# Editing a nanobody against epoxyqueuosine reductase

The target, epoxyqueuosine reductase or possibly one domain of it: MLRTMTAEQIKGRVRELGADLCQIASVARFADAPAGFHPTDIIKDCQSVIVVAVQFPVSTLSSSSPAAYTFVRNKLADKIDSITVQVAAELEKLGGCAVPVPSADPYDYWDDDRRHGQGILSLKHAAVRAGLGKIGKNTLLVNAQFGNMLWLGAIIADQDLEPDTLADYQTCRPNCRICLEACPAKALDGVTIEQYKCRSTSAKYTAGGGGVYACNLCRKVCPLRSGIKDYS

The starting nanobody: QVQLQESGGGSVQAGGSLRLSCVASGSIYHFLVMDWYRQAPGKQRELVAGIMYGGDTRYGDFVKGRFTISRDNAKNTVYLQMDSLKPEDTAVYYCAAARPGRDFFGGKYWGHGTQVTVSS

This is the structural model for those sequences.
């Protein structure tokens, strides 16, 4: 006997496991996804995409230590992966089909033409389709409550879950160029990011020889870093 | 298939110089990290130098300013300029390259090595 969890039960479980946000997109909202990166490329009978988010600790960007930023980023990816794997397993025990999306790696592809790794689904675009926010000019998701301080995950599922309403609030003002002008690699054009340009500036060694992501400037300088409440 | 080909090894007198090169071929990736390692007989492989795509470098403590790593990203090539060579620098020198990932030093591709011999 197939039992299905409601959208609210799934959101409750995701929050219980430690996520800050969970919202749901119907598969219909992915009609414009590129071939090979559509949820039905992963699960043929996909009906819903469950999007999960955890907040960066707010003080992470105040640290002068790139090691701290790198550590937090990696641990948030681990946390998201633990949550999405657990929820997918629980849905499977109820007779559903559910596939968690890797939060960062492993990648299925490395796309030399676009110069970045490609996962099985674009998480920030799934988050938009789930109503979590809109993509800012620095190419990060901007959420009304948490700003650009979210790390994302997703579960592709065959359950038909009540989708959340799309975000309708203003994010980047048309004339804002703060992140574009601040980027030391000039990797941003307001729509896309050139990952290898970004990494030419951001991948560094510590004095002890460890690798770190030493740049978070486009996130840090953004007026929407912590949400939209002071913007309007 | 990724292949790393070292060149520039050989024999020199103490105090001499050598320049090693390593070309990566068959790659559809821009390697974030390219390294030189060395291994003397009976010893563990040790890092000589590493270089990030953007030019940031690190060196093993024994280098003490004598070696300089550089890279040409357009050619997928890494270089090691070795000056003031000492007999203890005698080793097989290996090129390595790493793909992007959560761990910067994750899966590596390795070259076959090139012998450097420094006589007193």
């Amino acid at each position: 006997m197939l039992r299905t969890m409601t959208a609210e039960q799934i959101k409750g479980r995701v929050r219980e496991l430690g996520a800050d946000l969970c919202q749901i997109a119907s598969v219909a909202r992915f009609a414009d996804a590129p071939a090979g990166f559509h949820p039905t490329d992963i699960i043929k009978d996909c009906q819903s995409v469950i999007v999960v988010a955890v907040q960066f600790p707010v003080s992470t960007l105040s640290s002068s230590s790139p090691a701290a930023y790198t550590f937090v980023r990696n641990k948030l990816a681990d946390k998201i992966d633990s949550i999405t794997v657990q929820v997918a397993a629980e849905l499977e025990k109820l007779g559903g089909c559910a596939v968690p999306v890797p939060s960062a790696d492993p990648y299925d592809y490395w796309d030399d033409d676009r110069r970045h790794g490609q996962g099985i689904l674009s998480l920030k675009h799934a988050a938009v389709r789930a109503g979590l926010g809109k993509i800012g000019k620095n190419t990060l998701l901007v959420n009304a409550q948490f700003g650009n301080m979210l790390w994302l995950g997703a579960i592709i599922a065959d359950q038909d879950l009540e989708p959340d309403t799309l975000a309708d609030y203003q994010t980047c003002r048309p004339n804002c160029r703060i992140c574009l002008e601040a980027c030391p690699a000039k990797a941003l054009d307001g729509v896309t990011i050139e990952q290898y340009k970004c990494r030419s500036t951001s991948a560094k060694y510590t004095a002890g020889g460890g690798g770190v992501y030493a740049c978070n400037l486009c996130r840090k300088v953004c007026p929407l870093r912590s949400g939209i409440k002071d913007y309007s | 298939q990724v292949q790393l080909q070292e060149s520039g090894g050989g024999s020199v007198q103490a105090g001499g110089s050598l320049r090693l090169s390593c070309v990566a071929s068959g790659s559809i990736y821009h390697f974030l990290v390219m390294d030189w390692y060395r291994q003397a007989p009976g010893k563990q492989r040790e890092l000589v130098a590493g270089i990030m795509y953007g030019g940031d470098t690190r060196y093993g403590d024994f280098v003490k300013g004598r070696f300089t790593i550089s890279r040409d990203n357009a050619k997928n090539t890494v270089y090691l300029q070795m000056d003031s060579l000492k007999p203890e620098d005698t080793a097989v020198y290996y090129c390595a390259a790493a793909r992007p990932g959560r761990d910067f030093f994750g899966g590596k591709y390795w070259g076959h090595g090139t012998q450097v011999t420094v006589s007193s």

The site combines target helices bearing Asn74, Asp78, Tyr196 and Arg199 with strands bearing Ala203 to Tyr205 and Gly209 to Tyr213. Initially, the nanobody's CDR1 loop lies against Tyr196, Arg199 and Ala203, CDR2 gathers around Tyr205, and CDR3 reaches Tyr213 and an acidic patch around Asp78.

Every structure and outcome here comes from computation, and none has been measured. Numbering runs sequentially along each chain, without an antibody scheme. Each mutant is made from the best nanobody so far, the template, which stays unless replaced.

## 1. Positions 50, 57 and 102

Are p.Gly50Leu, p.Thr57Phe and p.Arg102Tyr together likely to harm binding?

Result: Yes, severely, with no reliable pose predicted. In CDR3, Arg102 forms salt bridges with target Asp78, Asp81 and Asp105, which neutral tyrosine cannot replace. The CDR2 edits add bulk where the template only grazes target Tyr205. Any of them could be responsible.

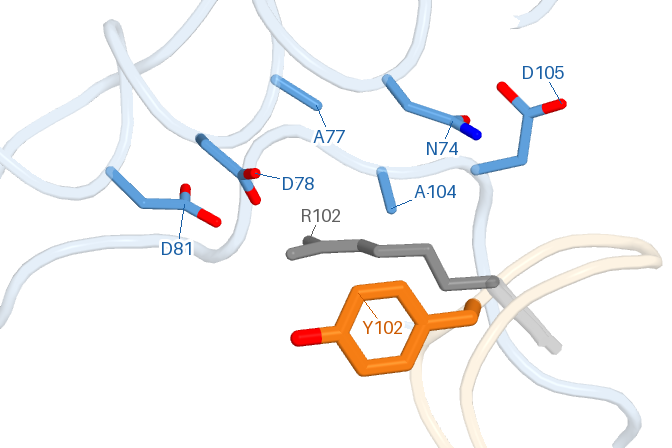
The p.Arg102Tyr edit near target Asp78, Asp81 and Asp105, with the old side chain gray, the new one orange and target residues blue. Dashes in these pictures mark polar contacts in a single prediction; the text follows the consensus of the predictions, so the two can differ.

## 2. Positions 51 and 53

Would a mutant with p.Ile51Glu and p.Tyr53Arg outcompete the template?

Result: No, it is predicted to lose badly, without a dependable pose. In CDR2, Tyr53 rests against target Tyr196 and Ser200, while Ile51 skims target Tyr205. Losing the ring may hurt, as may charging a position that usually faces the nanobody's core.

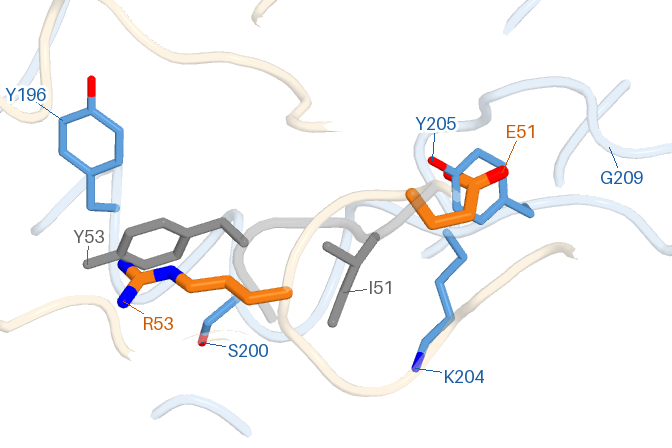
The p.Tyr53Arg and p.Ile51Glu edits, overlaid on the template's pose, near target Tyr196, Ser200 and Tyr205.

## 3. Positions 28, 56 and 58

Do p.Ile28Arg, p.Asp56Glu and p.Arg58Lys favour binding or disfavour it?

Result: They favour it in the model, and all enter the template. In CDR1, Ile28 only brushes target Trp110 and Asp112, whereas Arg28 forms a salt bridge with Asp112. The CDR2 edits preserve charge and keep their hydrogen bonds to the target backbone, Glu56 at Tyr205 and Lys58 at Gly209. The pose shifts, costing some CDR3 contacts. The new bridge may help, but no edit is isolated.

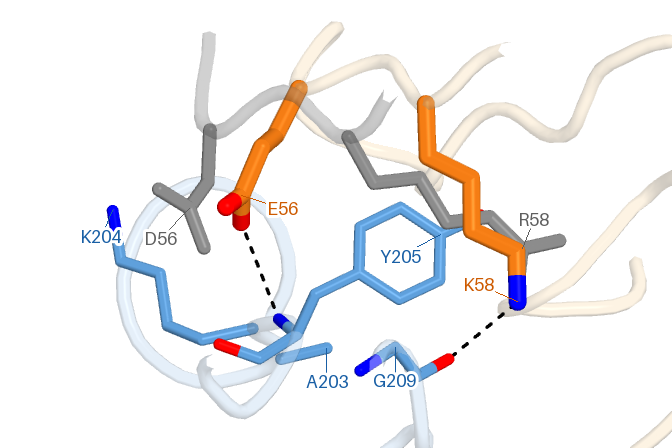
The p.Asp56Glu and p.Arg58Lys edits beside target Lys204, Tyr205 and Gly209.

## 4. Position 35

Is p.Asp35Leu likely to harm binding?

Result: Yes, the predicted harm is large, and no convincing pose emerges. Asp35, at the end of CDR1, scarcely meets target Tyr205, so contacts do not explain this. Perhaps its small polar side chain supports the nanobody's loops.

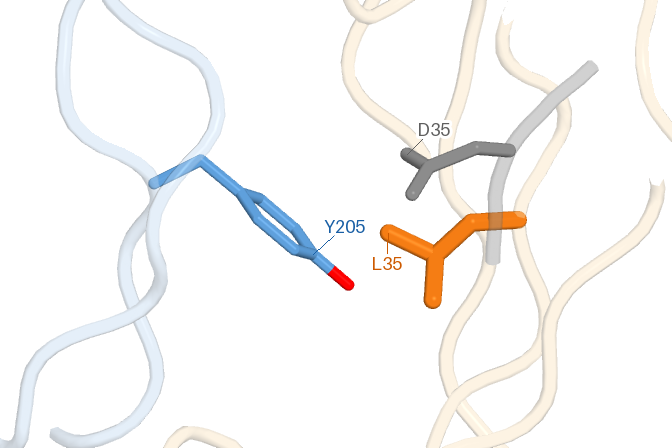
The p.Asp35Leu edit with target Tyr205.

## 5. Position 53

Would the p.Tyr53Met mutant outcompete the template?

Result: No, it is expected to fall far behind. Methionine keeps tyrosine's contacts with target Tyr196 and Arg199 and adds Ser200. The pose shifts, bringing new hydrogen bonds elsewhere but parting nanobody Leu32 from target Ala203. Extra contacts are no guarantee: a flat, rigid ring may suit this surface better than a flexible chain.

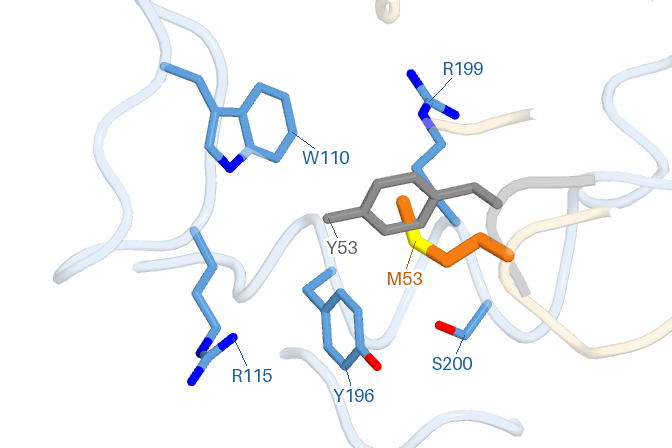
The p.Tyr53Met edit beside target Tyr196, Arg199 and Ser200.

## 6. Positions 29 and 100

Do p.Tyr29Phe and p.Pro100Gly favour binding or disfavour it?

Result: The model strongly disfavours them and finds no trustworthy pose. CDR1's Tyr29 leans on target Tyr107, and phenylalanine removes only its hydroxyl. CDR3's Pro100 covers target Val212 and Tyr213, its backbone hydrogen-bonding to target Asn74. Glycine could lose that packing and loosen the loop, though either edit may contribute.

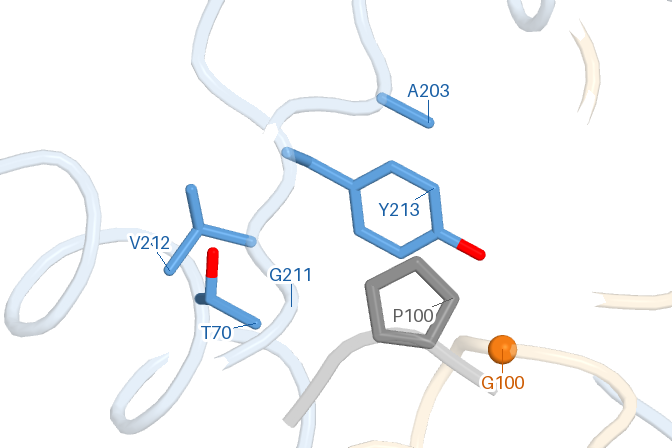
The p.Pro100Gly edit near target Val212 and Tyr213.

## 7. Position 30

Is p.His30Ile likely to harm binding?

Result: Yes, greatly, by prediction, leaving the pose uncertain. His30 makes only glancing contact with target Arg199, which explains little. A branched, nonpolar side chain might disturb the shape of CDR1.

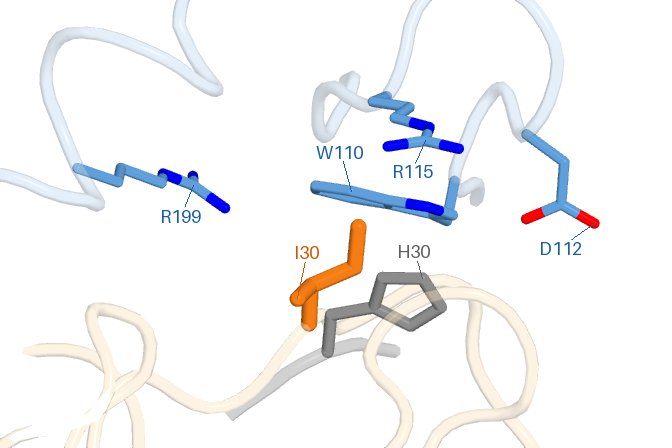
The p.His30Ile edit, overlaid on the template's pose, near target Trp110 and Arg199.

## 8. Positions 32 and 103

Would a mutant with p.Leu32Arg and p.Asp103Asn outcompete the template?

Result: No, it is predicted to trail far behind, with no credible pose. CDR1's Leu32 nestles against target Arg199, Ala203 and Tyr213, so arginine would bring like charges together. CDR3's Asp103 hydrogen-bonds to the backbone of target Gly211, and neutral asparagine may do so less well. Their effects cannot be separated.

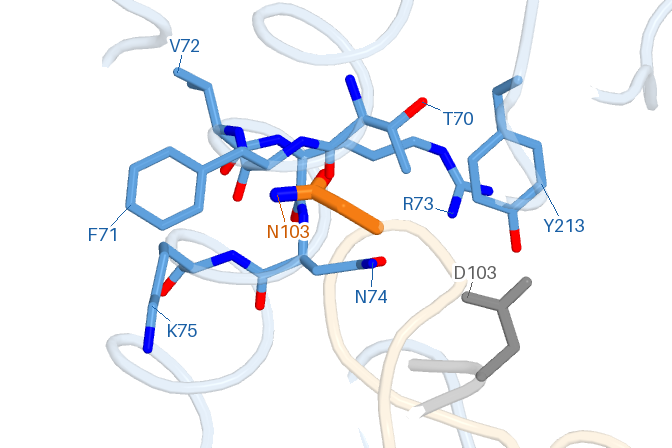
The p.Asp103Asn edit, overlaid on the template's pose, near target Asn74 and Tyr213.

## 9. Positions 28, 32 and 50

Do p.Arg28Ile, p.Leu32Tyr and p.Gly50Trp favour binding or disfavour it?

Result: They heavily disfavour it in the model, which settles on no pose. Restoring Ile28 removes the salt bridge to target Asp112, although the starting nanobody docks without it. Large rings may crowd Leu32's niche by target Ala203 and the space between Gly50 and target Tyr205.

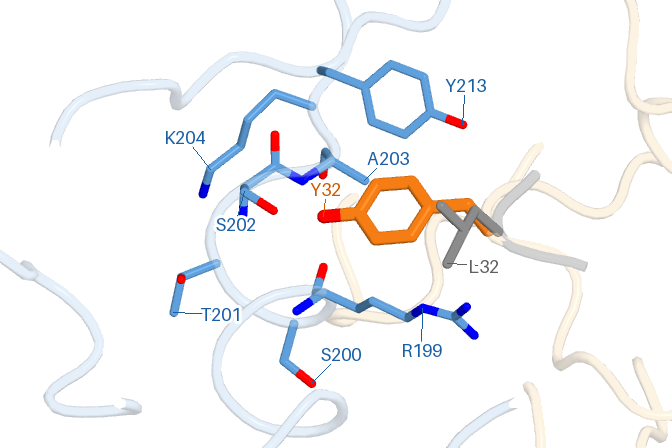
The p.Leu32Tyr edit, overlaid on the template's pose, near target Arg199, Ala203 and Tyr213.

## 10. Positions 33 and 53

Are p.Val33Leu and p.Tyr53Trp likely to harm binding?

Result: No, they are predicted to help, and both join the template. Trp53 keeps tyrosine's contacts with target Tyr196 and Arg199, offering a broader ring. In CDR1, Val33 grazes target Tyr205, and Leu33 also brushes target Gly211. The pose shifts, and nanobody His30 gains a backbone hydrogen bond to target Arg199. A closer fit from either edit could account for the gain.

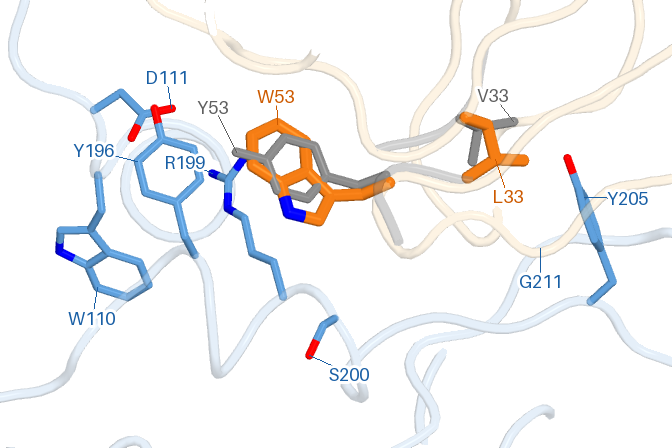
The p.Tyr53Trp and p.Val33Leu edits with target Tyr196, Arg199, Tyr205 and Gly211.

## 11. Position 100

Would the p.Pro100Ile mutant outcompete the template?

Result: No, a heavy loss is predicted, with no secure pose. Isoleucine is hydrophobic enough for target Val212 and Tyr213, but lacks the ring that restrains proline's backbone. As with glycine, the loop may lose the shape that reaches target Asn74.

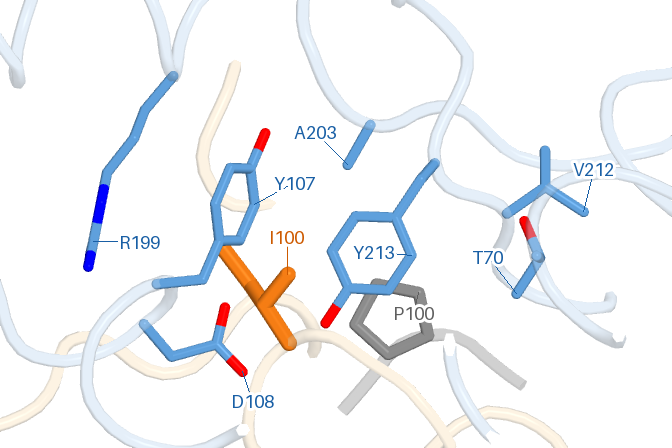
The p.Pro100Ile edit, overlaid on the template's pose, near target Val212 and Tyr213.

## 12. Positions 50, 56 and 101

Do p.Gly50Arg, p.Glu56Gln and p.Gly101Ser favour binding or disfavour it?

Result: They sharply disfavour it by prediction, and the pose is unresolved. Gly50 again gains bulk near target Tyr205, while Glu56, hydrogen-bonded to that tyrosine's backbone, loses its charge. CDR3's Gly101 bonds backbone to backbone with target Gly211, an approach that serine might hinder. No single edit can be blamed.

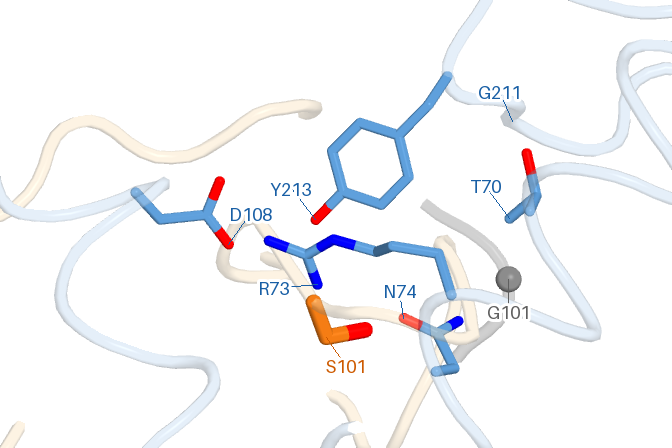
The p.Gly101Ser edit, overlaid on the template's pose, near target Gly211 and Tyr213.

## 13. Position 28

Is p.Arg28Gly likely to harm binding?

Result: Yes, substantial harm is expected, and no firm pose appears. In this template Arg28 lies against target Tyr109 rather than bridging to Asp112. Glycine removes that packing and may slacken CDR1, so the loss need not concern charge.

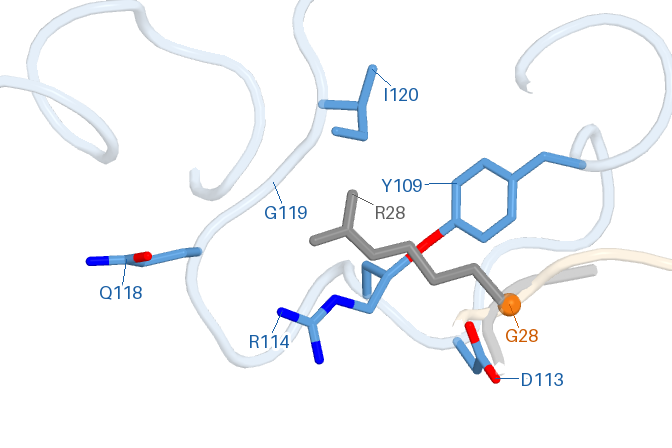
The p.Arg28Gly edit, overlaid on the template's pose, near target Tyr109.

## 14. Positions 53 and 102

Would a mutant with p.Trp53Glu and p.Arg102Ser outcompete the template?

Result: No, it is modelled as far weaker, without a reliable pose. Glutamate gives up the ring against target Tyr196 and Arg199. Serine is too short and neutral to replace Arg102, which hydrogen-bonds to the backbone of target Asn74 and pairs with target Asp78. Either loss might suffice.

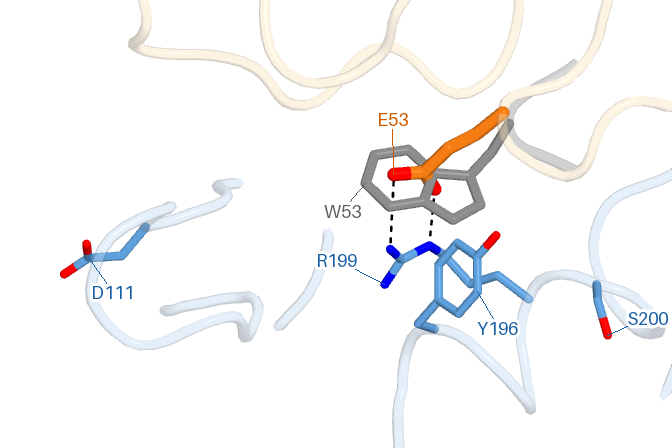
The p.Trp53Glu edit beside target Tyr196 and Arg199.

## 15. Positions 29, 33 and 102

Do p.Tyr29Glu, p.Leu33Phe and p.Arg102Lys favour binding or disfavour it?

Result: The prediction goes strongly against them, with no clear pose. Glu29 puts negative charge where tyrosine skims target Asp108, and Phe33 may be too bulky beside target Tyr205 and Gly211. Lys102 keeps the charge for target Asp78 but lacks arginine's spread of hydrogen-bond donors. The cause remains open.

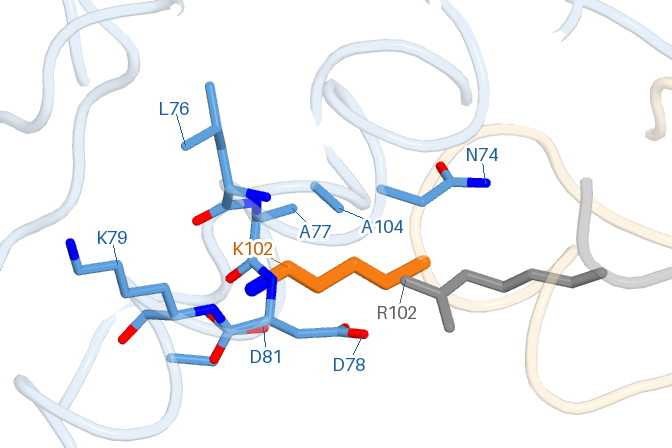
The p.Arg102Lys edit, overlaid on the template's pose, near target Asn74 and Asp78.

## 16. Position 33

Is p.Leu33Met likely to harm binding?

Result: No, it is predicted to be beneficial, and the template takes it up. Where leucine only brushes target Tyr205 and Gly211, methionine packs against them, probably because its unbranched chain reaches farther. Nanobody Arg28 also gains contact with target Trp110, and Pro100 with target Gly211.

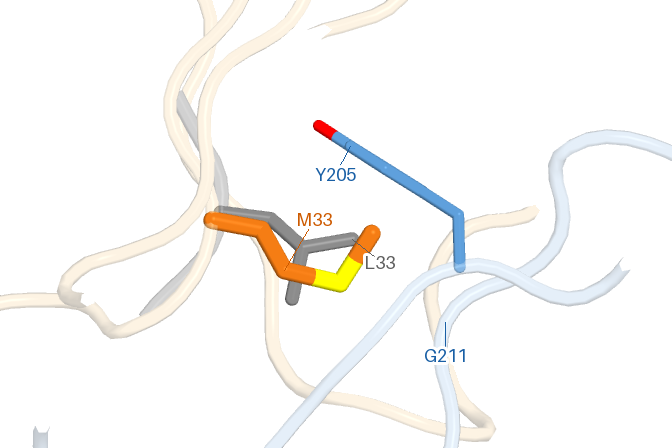
The p.Leu33Met edit beside target Tyr205 and Gly211.

## What this target wants

The best design carries p.Ile28Arg, p.Val33Met, p.Tyr53Trp, p.Asp56Glu and p.Arg58Lys. It is predicted to bind far better than the start, with a confidently modelled interface.

Its sequence: QVQLQESGGGSVQAGGSLRLSCVASGSRYHFLMMDWYRQAPGKQRELVAGIMWGGETKYGDFVKGRFTISRDNAKNTVYLQMDSLKPEDTAVYYCAAARPGRDFFGGKYWGHGTQVTVSS

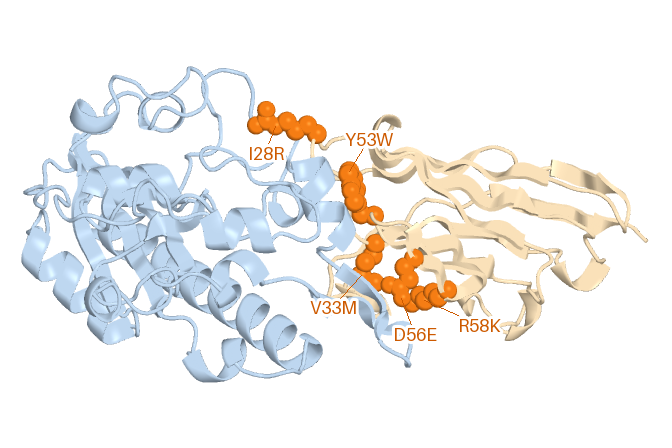
The final complex, with the target pale blue, the nanobody pale orange and side chains that differ from the start as orange spheres.

Along the target's strands, the predictions favour hydrophobic nanobody side chains: Met33 against Tyr205 and Gly211, Leu32 against Ala203 and Tyr213, and the unedited Met52 along Ala203 to Tyr205. Polar Glu56, Lys58 and Asp103 hydrogen-bond to the strands' backbone.

At the helices, they favour an aromatic ring at nanobody position 53 against target Tyr196 and Arg199, and retain Arg102 opposite target Asp78. Pro100 and Gly101 appear to shape CDR3 for its backbone bonds, while Arg28 and Tyr29 meet target Trp110 and Tyr107.

Single edits argue against glycine at nanobody position 28, isoleucine at 30 or 100, leucine at 35 and methionine at 53. Combined edits suggest, less firmly, avoiding bulk at 50, charge or rings at 32, charge at 53, and replacement of Arg102.